# Reading a Minibinder's Interface with a CAP Domain

A loop tyrosine, offering both an aromatic ring and an accessible backbone, marks this site on a CAP domain-containing protein from Rhodobacterales. Nearby, a helical stretch mixes acidic and hydrophobic side chains. The binder is a helical miniprotein of 64 residues.

Target sequence: MHRSIIAIFGLVALAACQSTTSGAKGIVADLGVAEVPVASPLMDTAPTTAIADVDFGELLNGLRIDNGLTMVTYDARLDAAAQKHAQDMLDNNYFSHLSQDGRTPSQRIAAEGYVAAYAGENIATGQQNNEDVLDAWLRSTDGHRELMLDESLPNQVAEDFALGVAGQGRDTRWVLLMAREQ

Starting binder: MEEDEEILRELERLAEENPGTKAGIIALYLYRSYSKLIRAGKVTPELRERMKELIEKRKREARR

Structure prediction before any mutation:
């Protein structure tokens, strides 16, 4: 009954994510420190993922500058969340801001250590490169453009981003996360 | 170490020398994002080469 109101899910970073800027939590990620990878040859992140994030961020920031906005920068915790969600949507053949376990974008990035004051997410399927997915989000009338380019509400200003991509062809899944840490 | 520090130095210089312009703002984006990629352990030889290409692109845009 009373739950129905909390329905603002997904992108409702509005209420939940803007809670505290207490900064007390802005801890750095990492320590995790200890990472000595198992002696695997390739433990680390995929190189193409980092290049895709950098190149997409150039396109996105070029548009943001043209619209009088501040730049956004890469964040590895957002990247982990975005890539995992893109892969999950591909592996389980679904397309939604809510993962099948019921988590919202803000909950997924919190699991990576990013406690957001604000977070939002764009998803897409079927685009073949960074330019095409950006263009699809720009033409959309469903809030996708606004995530990237609308900072008229001061509590909805992003500072960080990451792009996740999984699959090929019509099965690609794209996830853009944009957020600001408490 | 040395190569990554040089990349960061070039990006910082481009941003500082071109304030308020698109080339300078993108250089600042690249500086901050690359710093985060270094801390995340995500720098590969391919990413370093890409960063050098992007630095040269920003230098050309700043000269206009």

Every structure and binding outcome here is a computed prediction, and none comes from an assay. Each variant makes one substitution in the working design, meaning the best binder so far.

## The binder's second helix

Q: Binder Lys36 hydrogen-bonds to target Thr73 and the Tyr74 backbone, rests against Tyr74, and forms a salt bridge with Asp160. Can the K36R variant out-bind the starting design?

A: No, it is predicted to fall far short. No reliable binding arrangement emerges, perhaps because arginine's broad tip cannot fit among the partners surrounding lysine's compact amine.

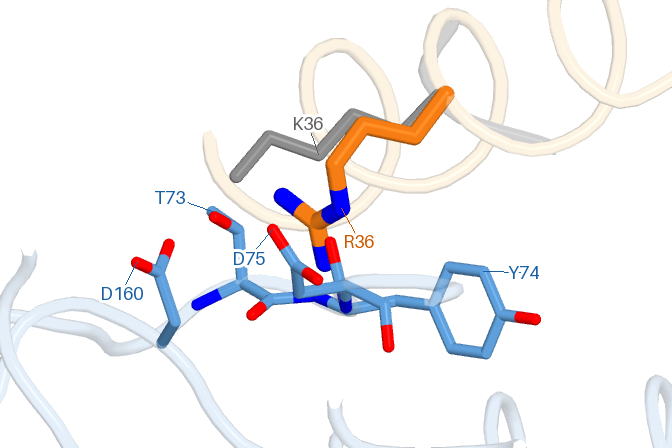
K36R is overlaid on the earlier pose, with the old side chain gray, the new one orange, and target Thr73, Tyr74 and Asp160 blue. Dashes in these pictures mark polar contacts in a single prediction; only those that persist from model to model count as bonds in the text.

Q: Binder Ile25 leans on target Ile65. Would I25L be a step backward?

A: Yes, predicted binding worsens greatly, and the binder's placement becomes uncertain. The two residues are isomers, so shape probably matters here.

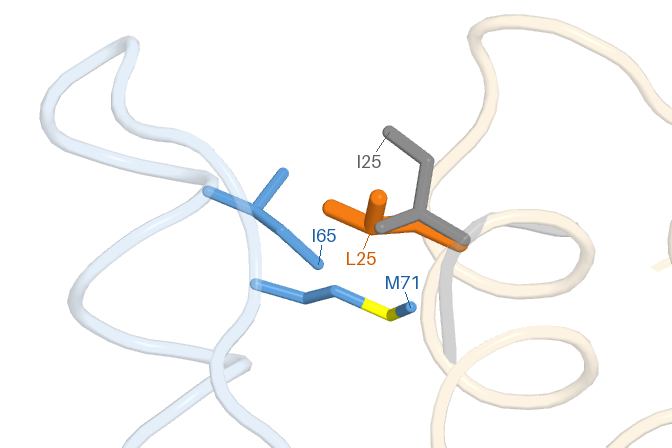
I25L is overlaid on the earlier pose beside target Ile65 and Met71.

Q: Binder Tyr29 hydrogen-bonds to the target backbone at Asp53 and Val54 and contacts Gly57, Glu58, Asn61 and Phe161. Would the Y29I variant bind less well?

A: Yes, far less well in the prediction, with no dependable fit. Isoleucine presumably replaces neither the ring's broad surface nor its hydroxyl.

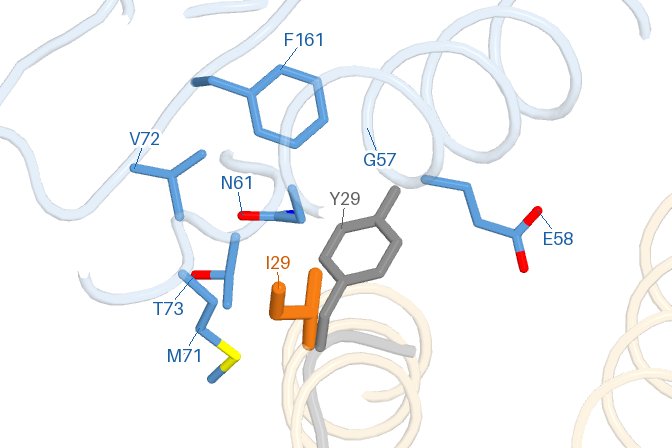
Y29I is overlaid on the earlier pose near target Gly57, Asn61 and Phe161.

## The third helix and the loop before it

Q: Binder Leu54 only grazes target Val54, Asp55 and Glu58. Is L54F positive, negative or null for affinity?

A: Strongly negative, the prediction says, and the complex is poorly defined. Such faint original contacts do not explain the loss.

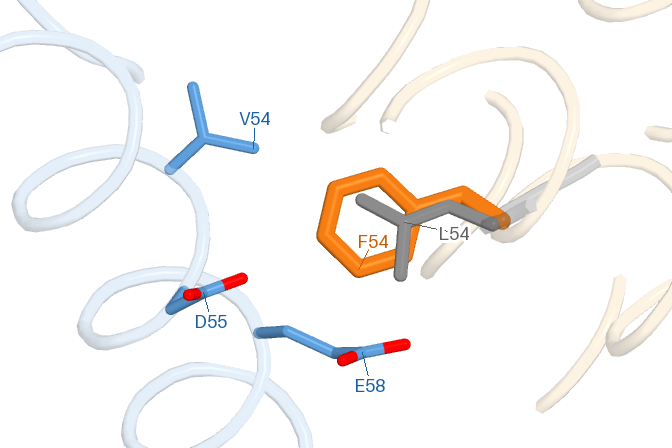
L54F is shown with target Val54, Asp55 and Glu58.

Q: Lys42, in the binder's loop, forms a salt bridge with target Asp79. Can K42N outdo the working design?

A: No, its computed binding falls short. Asn42 merely brushes target Thr45, and binder Lys36 stops packing against target Tyr74. Losing the charge pair is the likely cost.

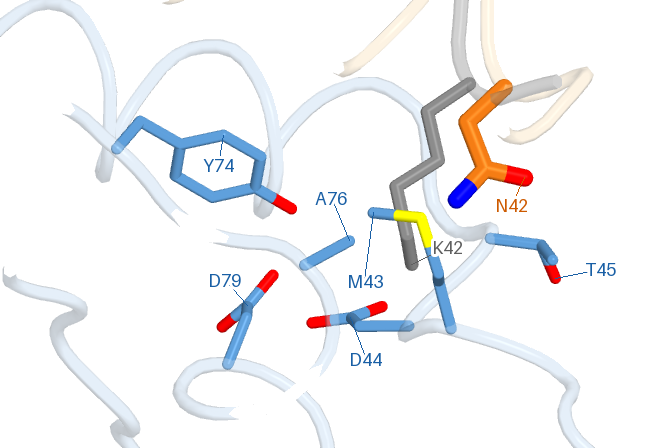
K42N is shown with target Thr45, Tyr74 and Asp79.

Q: Binder Leu47 sits against target Ala50 and Ile51. Would L47R set the binder back?

A: Yes, modelled binding drops sharply, leaving no trustworthy contacts. A long, charged side chain probably suits this small hydrophobic patch poorly.

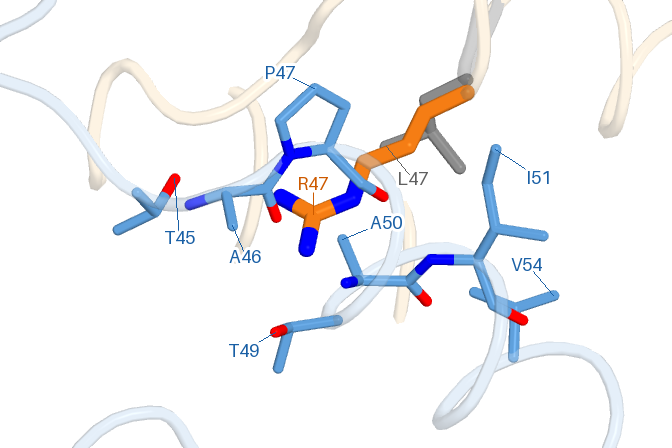
L47R is overlaid on the earlier pose near target Ala50 and Ile51.

Q: L47F puts an aromatic ring in place of the same leucine, beside target Ala50 and Ile51. Would this variant bind less well?

A: Yes, it is expected to bind much less well, and it finds no clear placement. Hydrophobicity alone seems insufficient, and the ring may be too bulky.

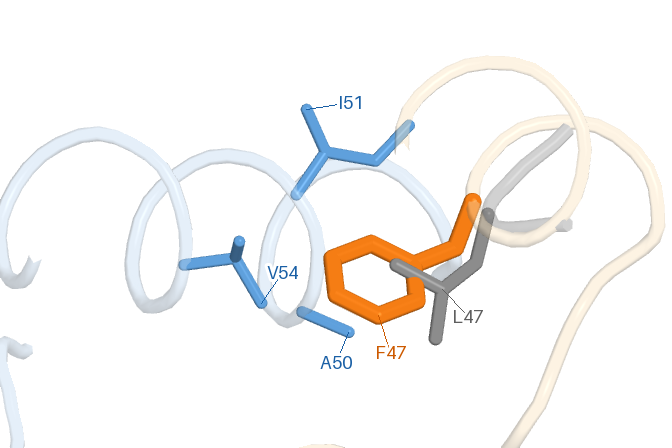
L47F is overlaid on the earlier pose near target Ala50, Ile51 and Val54.

## Across the target's helix and tyrosine loop

Q: Binder Ile26 lies against target Glu58, Asn61 and Ile65. How does I26A rate for affinity: positive, negative or null?

A: Negative, by a wide predicted margin, with the docking left in doubt. Alanine is probably too short to reach the target helix.

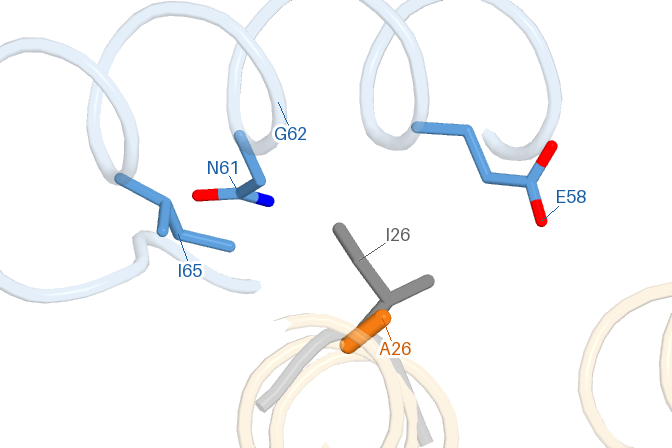
I26A is overlaid on the earlier pose beside target Glu58, Asn61 and Ile65.

Q: K42D reverses the charge of the binder lysine paired with target Asp79. Can it beat the working design?

A: No, it trails far behind in the prediction and has no settled arrangement. Aspartate likely repels Asp79, which would explain why it fares worse than neutral asparagine.

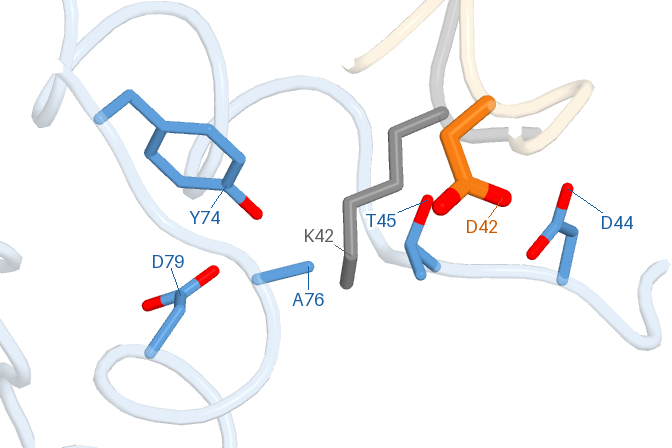
K42D is overlaid on the earlier pose near target Asp44, Tyr74 and Asp79.

Q: L47Y swaps the binder leucine touching target Ala50 and Ile51 for tyrosine. Would that be a step backward?

A: Yes, a large one in computed binding, with no convincing complex. Arginine, phenylalanine and tyrosine are all larger than leucine, which suggests limited room.

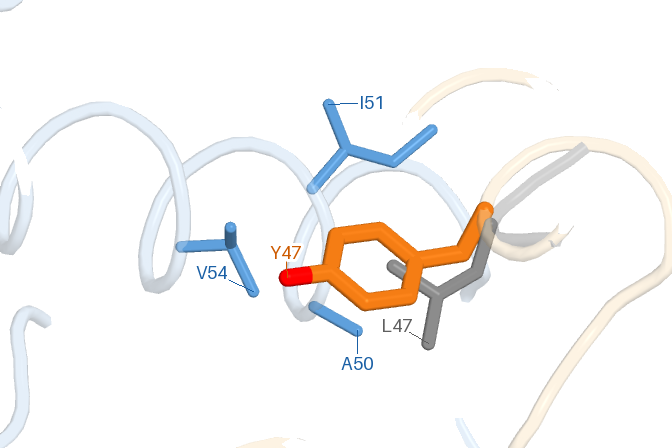
L47Y is overlaid on the earlier pose near target Ala50, Ile51 and Val54.

Q: Binder Leu30 makes only glancing contact with target Val54 and Glu58. Would L30Y weaken binding?

A: Yes, predicted binding is far weaker and the fit unresolved. The ring might crowd the interface, though the contacts offer little evidence.

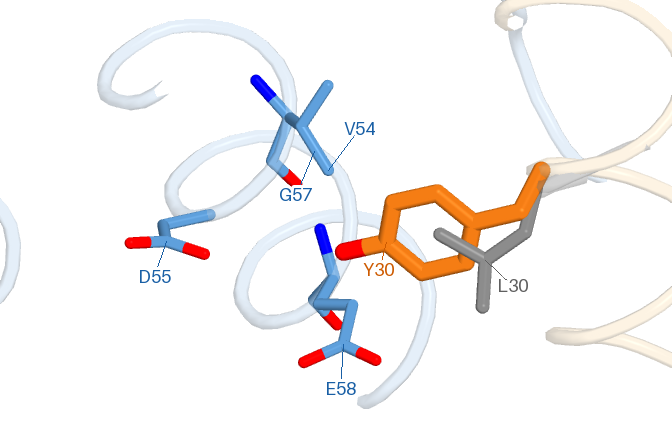
L30Y is overlaid on the earlier pose beside target Val54 and Glu58.

Q: Binder Ser33 hydrogen-bonds to the backbone of target Tyr74. Is S33A positive, negative or null for affinity?

A: Most likely very negative, as computed, and no firm placement results. Alanine gives up the hydroxyl and adds no bulk, so it probably offers the loop too little.

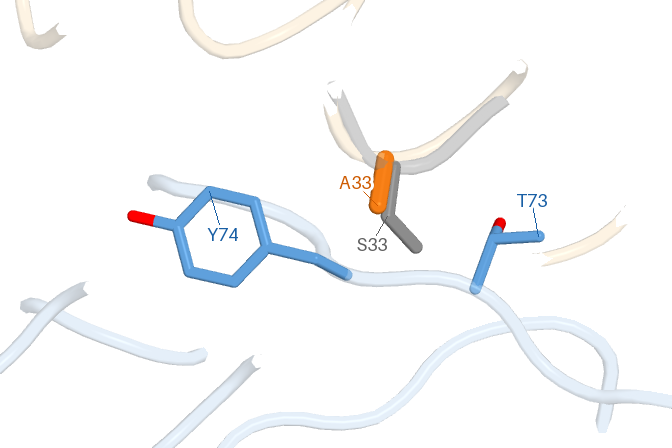
S33A is overlaid on the earlier pose beside target Thr73 and Tyr74.

Q: L30N puts a polar amide where the binder's leucine skims target Val54 and Glu58. Can this variant out-bind the working design?

A: No, it is predicted to fall far short, with an uncertain interface. Since tyrosine also loses here, leucine may support the binder's own fold, but the contacts cannot establish that.

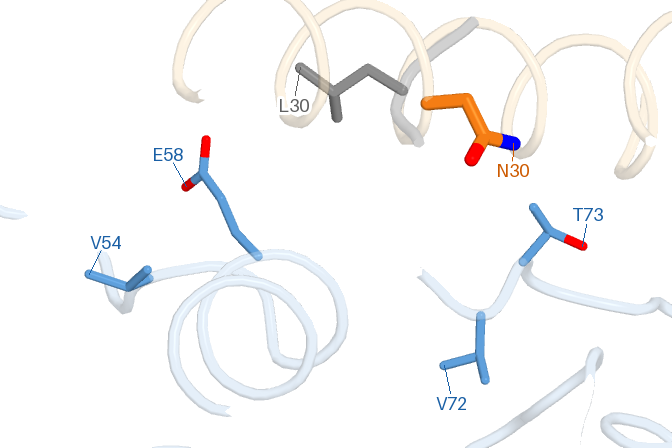
L30N is shown with target Val54, Glu58, Val72 and Thr73.

Q: S33T adds a methyl group to the binder serine that bonds to the backbone of target Tyr74. Would it set the binder back?

A: No, it is a large predicted step forward, and S33T joins the working design. Thr33 packs against Tyr74, though without the backbone bond, and binder Lys42 gains a hydrogen bond to that tyrosine. The methyl plausibly fills space that serine and alanine leave empty.

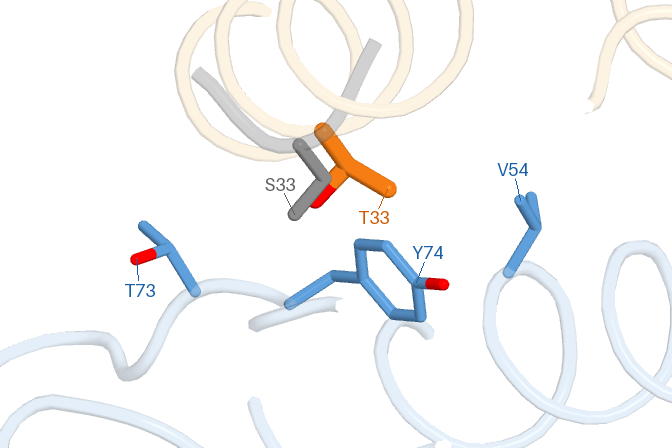
S33T is shown with target Val54, Thr73 and Tyr74.

## Along the target's acidic helix

Q: Binder Lys22 lies across target Gly62 and Ile65 and forms a salt bridge with Asp66. Would K22V bind less well than the updated working design?

A: Yes, far less well as modelled, with no reliable docking. Valine lacks both the reach and the charge that this position appears to use.

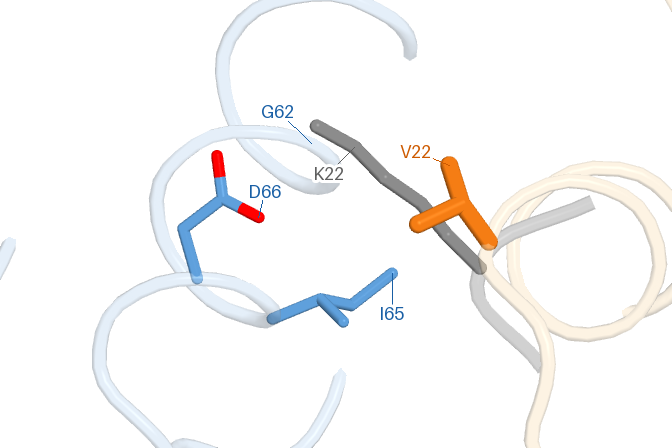
K22V is overlaid on the earlier pose beside target Gly62, Ile65 and Asp66.

Q: Binder Tyr29 bonds to the target backbone while touching Gly57, Glu58, Asn61 and Phe161. Does Y29T rate as positive, negative or null?

A: Heavily negative for predicted affinity, and the complex is ill defined. Threonine has a hydroxyl but, like isoleucine, is probably too short to stand in for tyrosine.

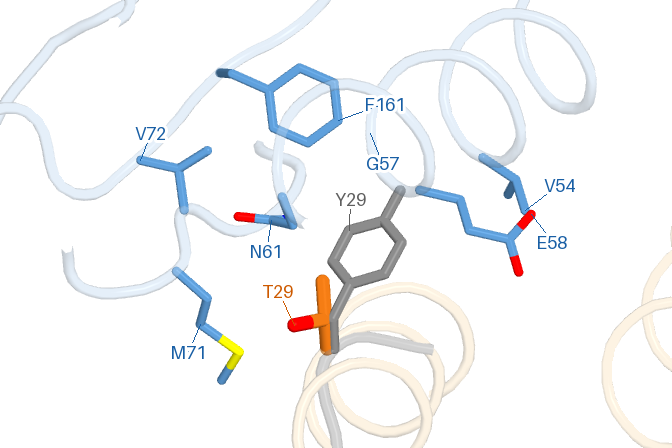
Y29T is overlaid on the earlier pose near target Val54, Asn61 and Phe161.

Q: I26L moves the branch point of the binder side chain touching target Glu58, Asn61 and Ile65. Can it out-bind the working design?

A: Yes, it is predicted to, and I26L is carried forward alongside S33T. Leu26 keeps Asn61 and Ile65 but leaves Glu58, which binder Leu30 now packs against. Binder Thr33 gains the backbone bond to target Tyr74, while binder Lys42 loses its bond to that residue. Leucine retains the bulk that alanine lacks and may let the helix seat better.

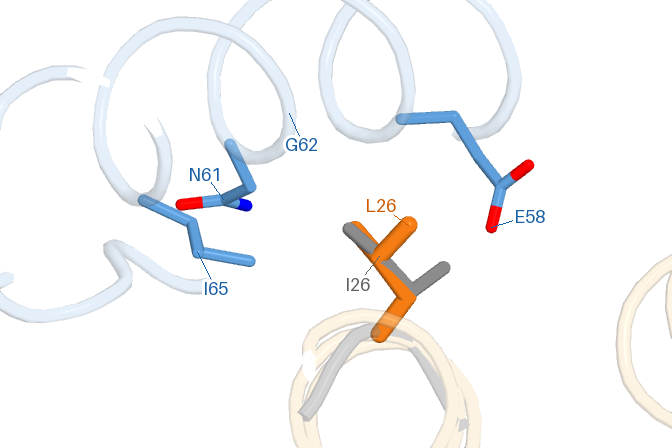
I26L is shown with target Glu58, Asn61 and Ile65.

Q: Binder Arg50, on the third helix, forms a salt bridge with target Asp55. Would R50N be a step backward?

A: Yes, computed binding worsens greatly, and no clear arrangement remains. Short, neutral asparagine presumably cannot replace the charge pair.

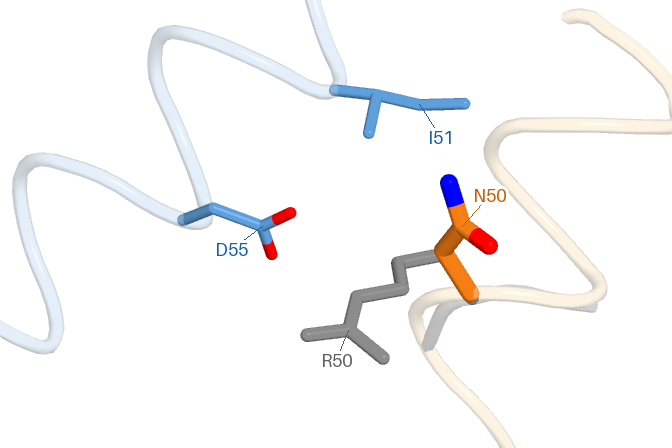
R50N is overlaid on the earlier pose beside target Ile51 and Asp55.

## The interface as a whole

The best design carries S33T and I26L. It is predicted to bind far better than the start, with a confidently modelled interface.

Final binder: MEEDEEILRELERLAEENPGTKAGILALYLYRTYSKLIRAGKVTPELRERMKELIEKRKREARR

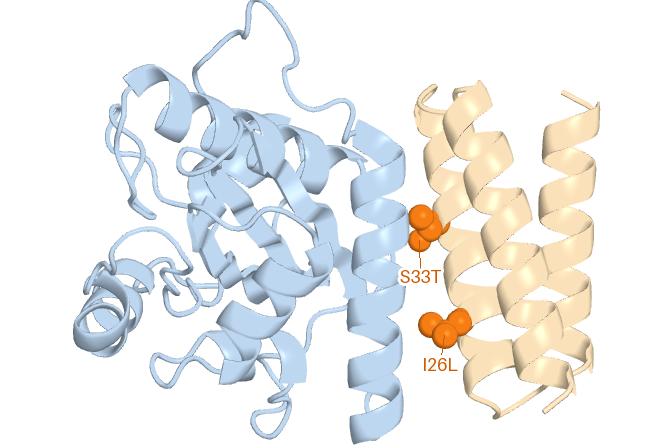
The final complex shows the target in pale blue and the binder in pale orange, with the S33T and I26L side chains as orange spheres.

The predictions favor an interface carried by the binder's second helix. Facing the target helix, they prefer tyrosine at binder position 29 for its ring and backbone hydrogen bond, isoleucine at 25, and leucine at 26 and 30. Facing target Tyr74, they prefer threonine at 33 and lysine at 36.

They also favor long, positive side chains opposite the target's acids: binder Lys22, Lys36, Lys42 and Arg50 pair with target Asp66, Asp160, Asp79 and Asp55, respectively.

On this computed evidence, avoid removing or reversing those charges, shrinking binder positions 26, 29 or 33, enlarging the leucines at 30, 47 or 54, or making position 30 polar. Judge even conservative swaps site by site, since isoleucine to leucine harms predicted binding at 25 and helps it at 26.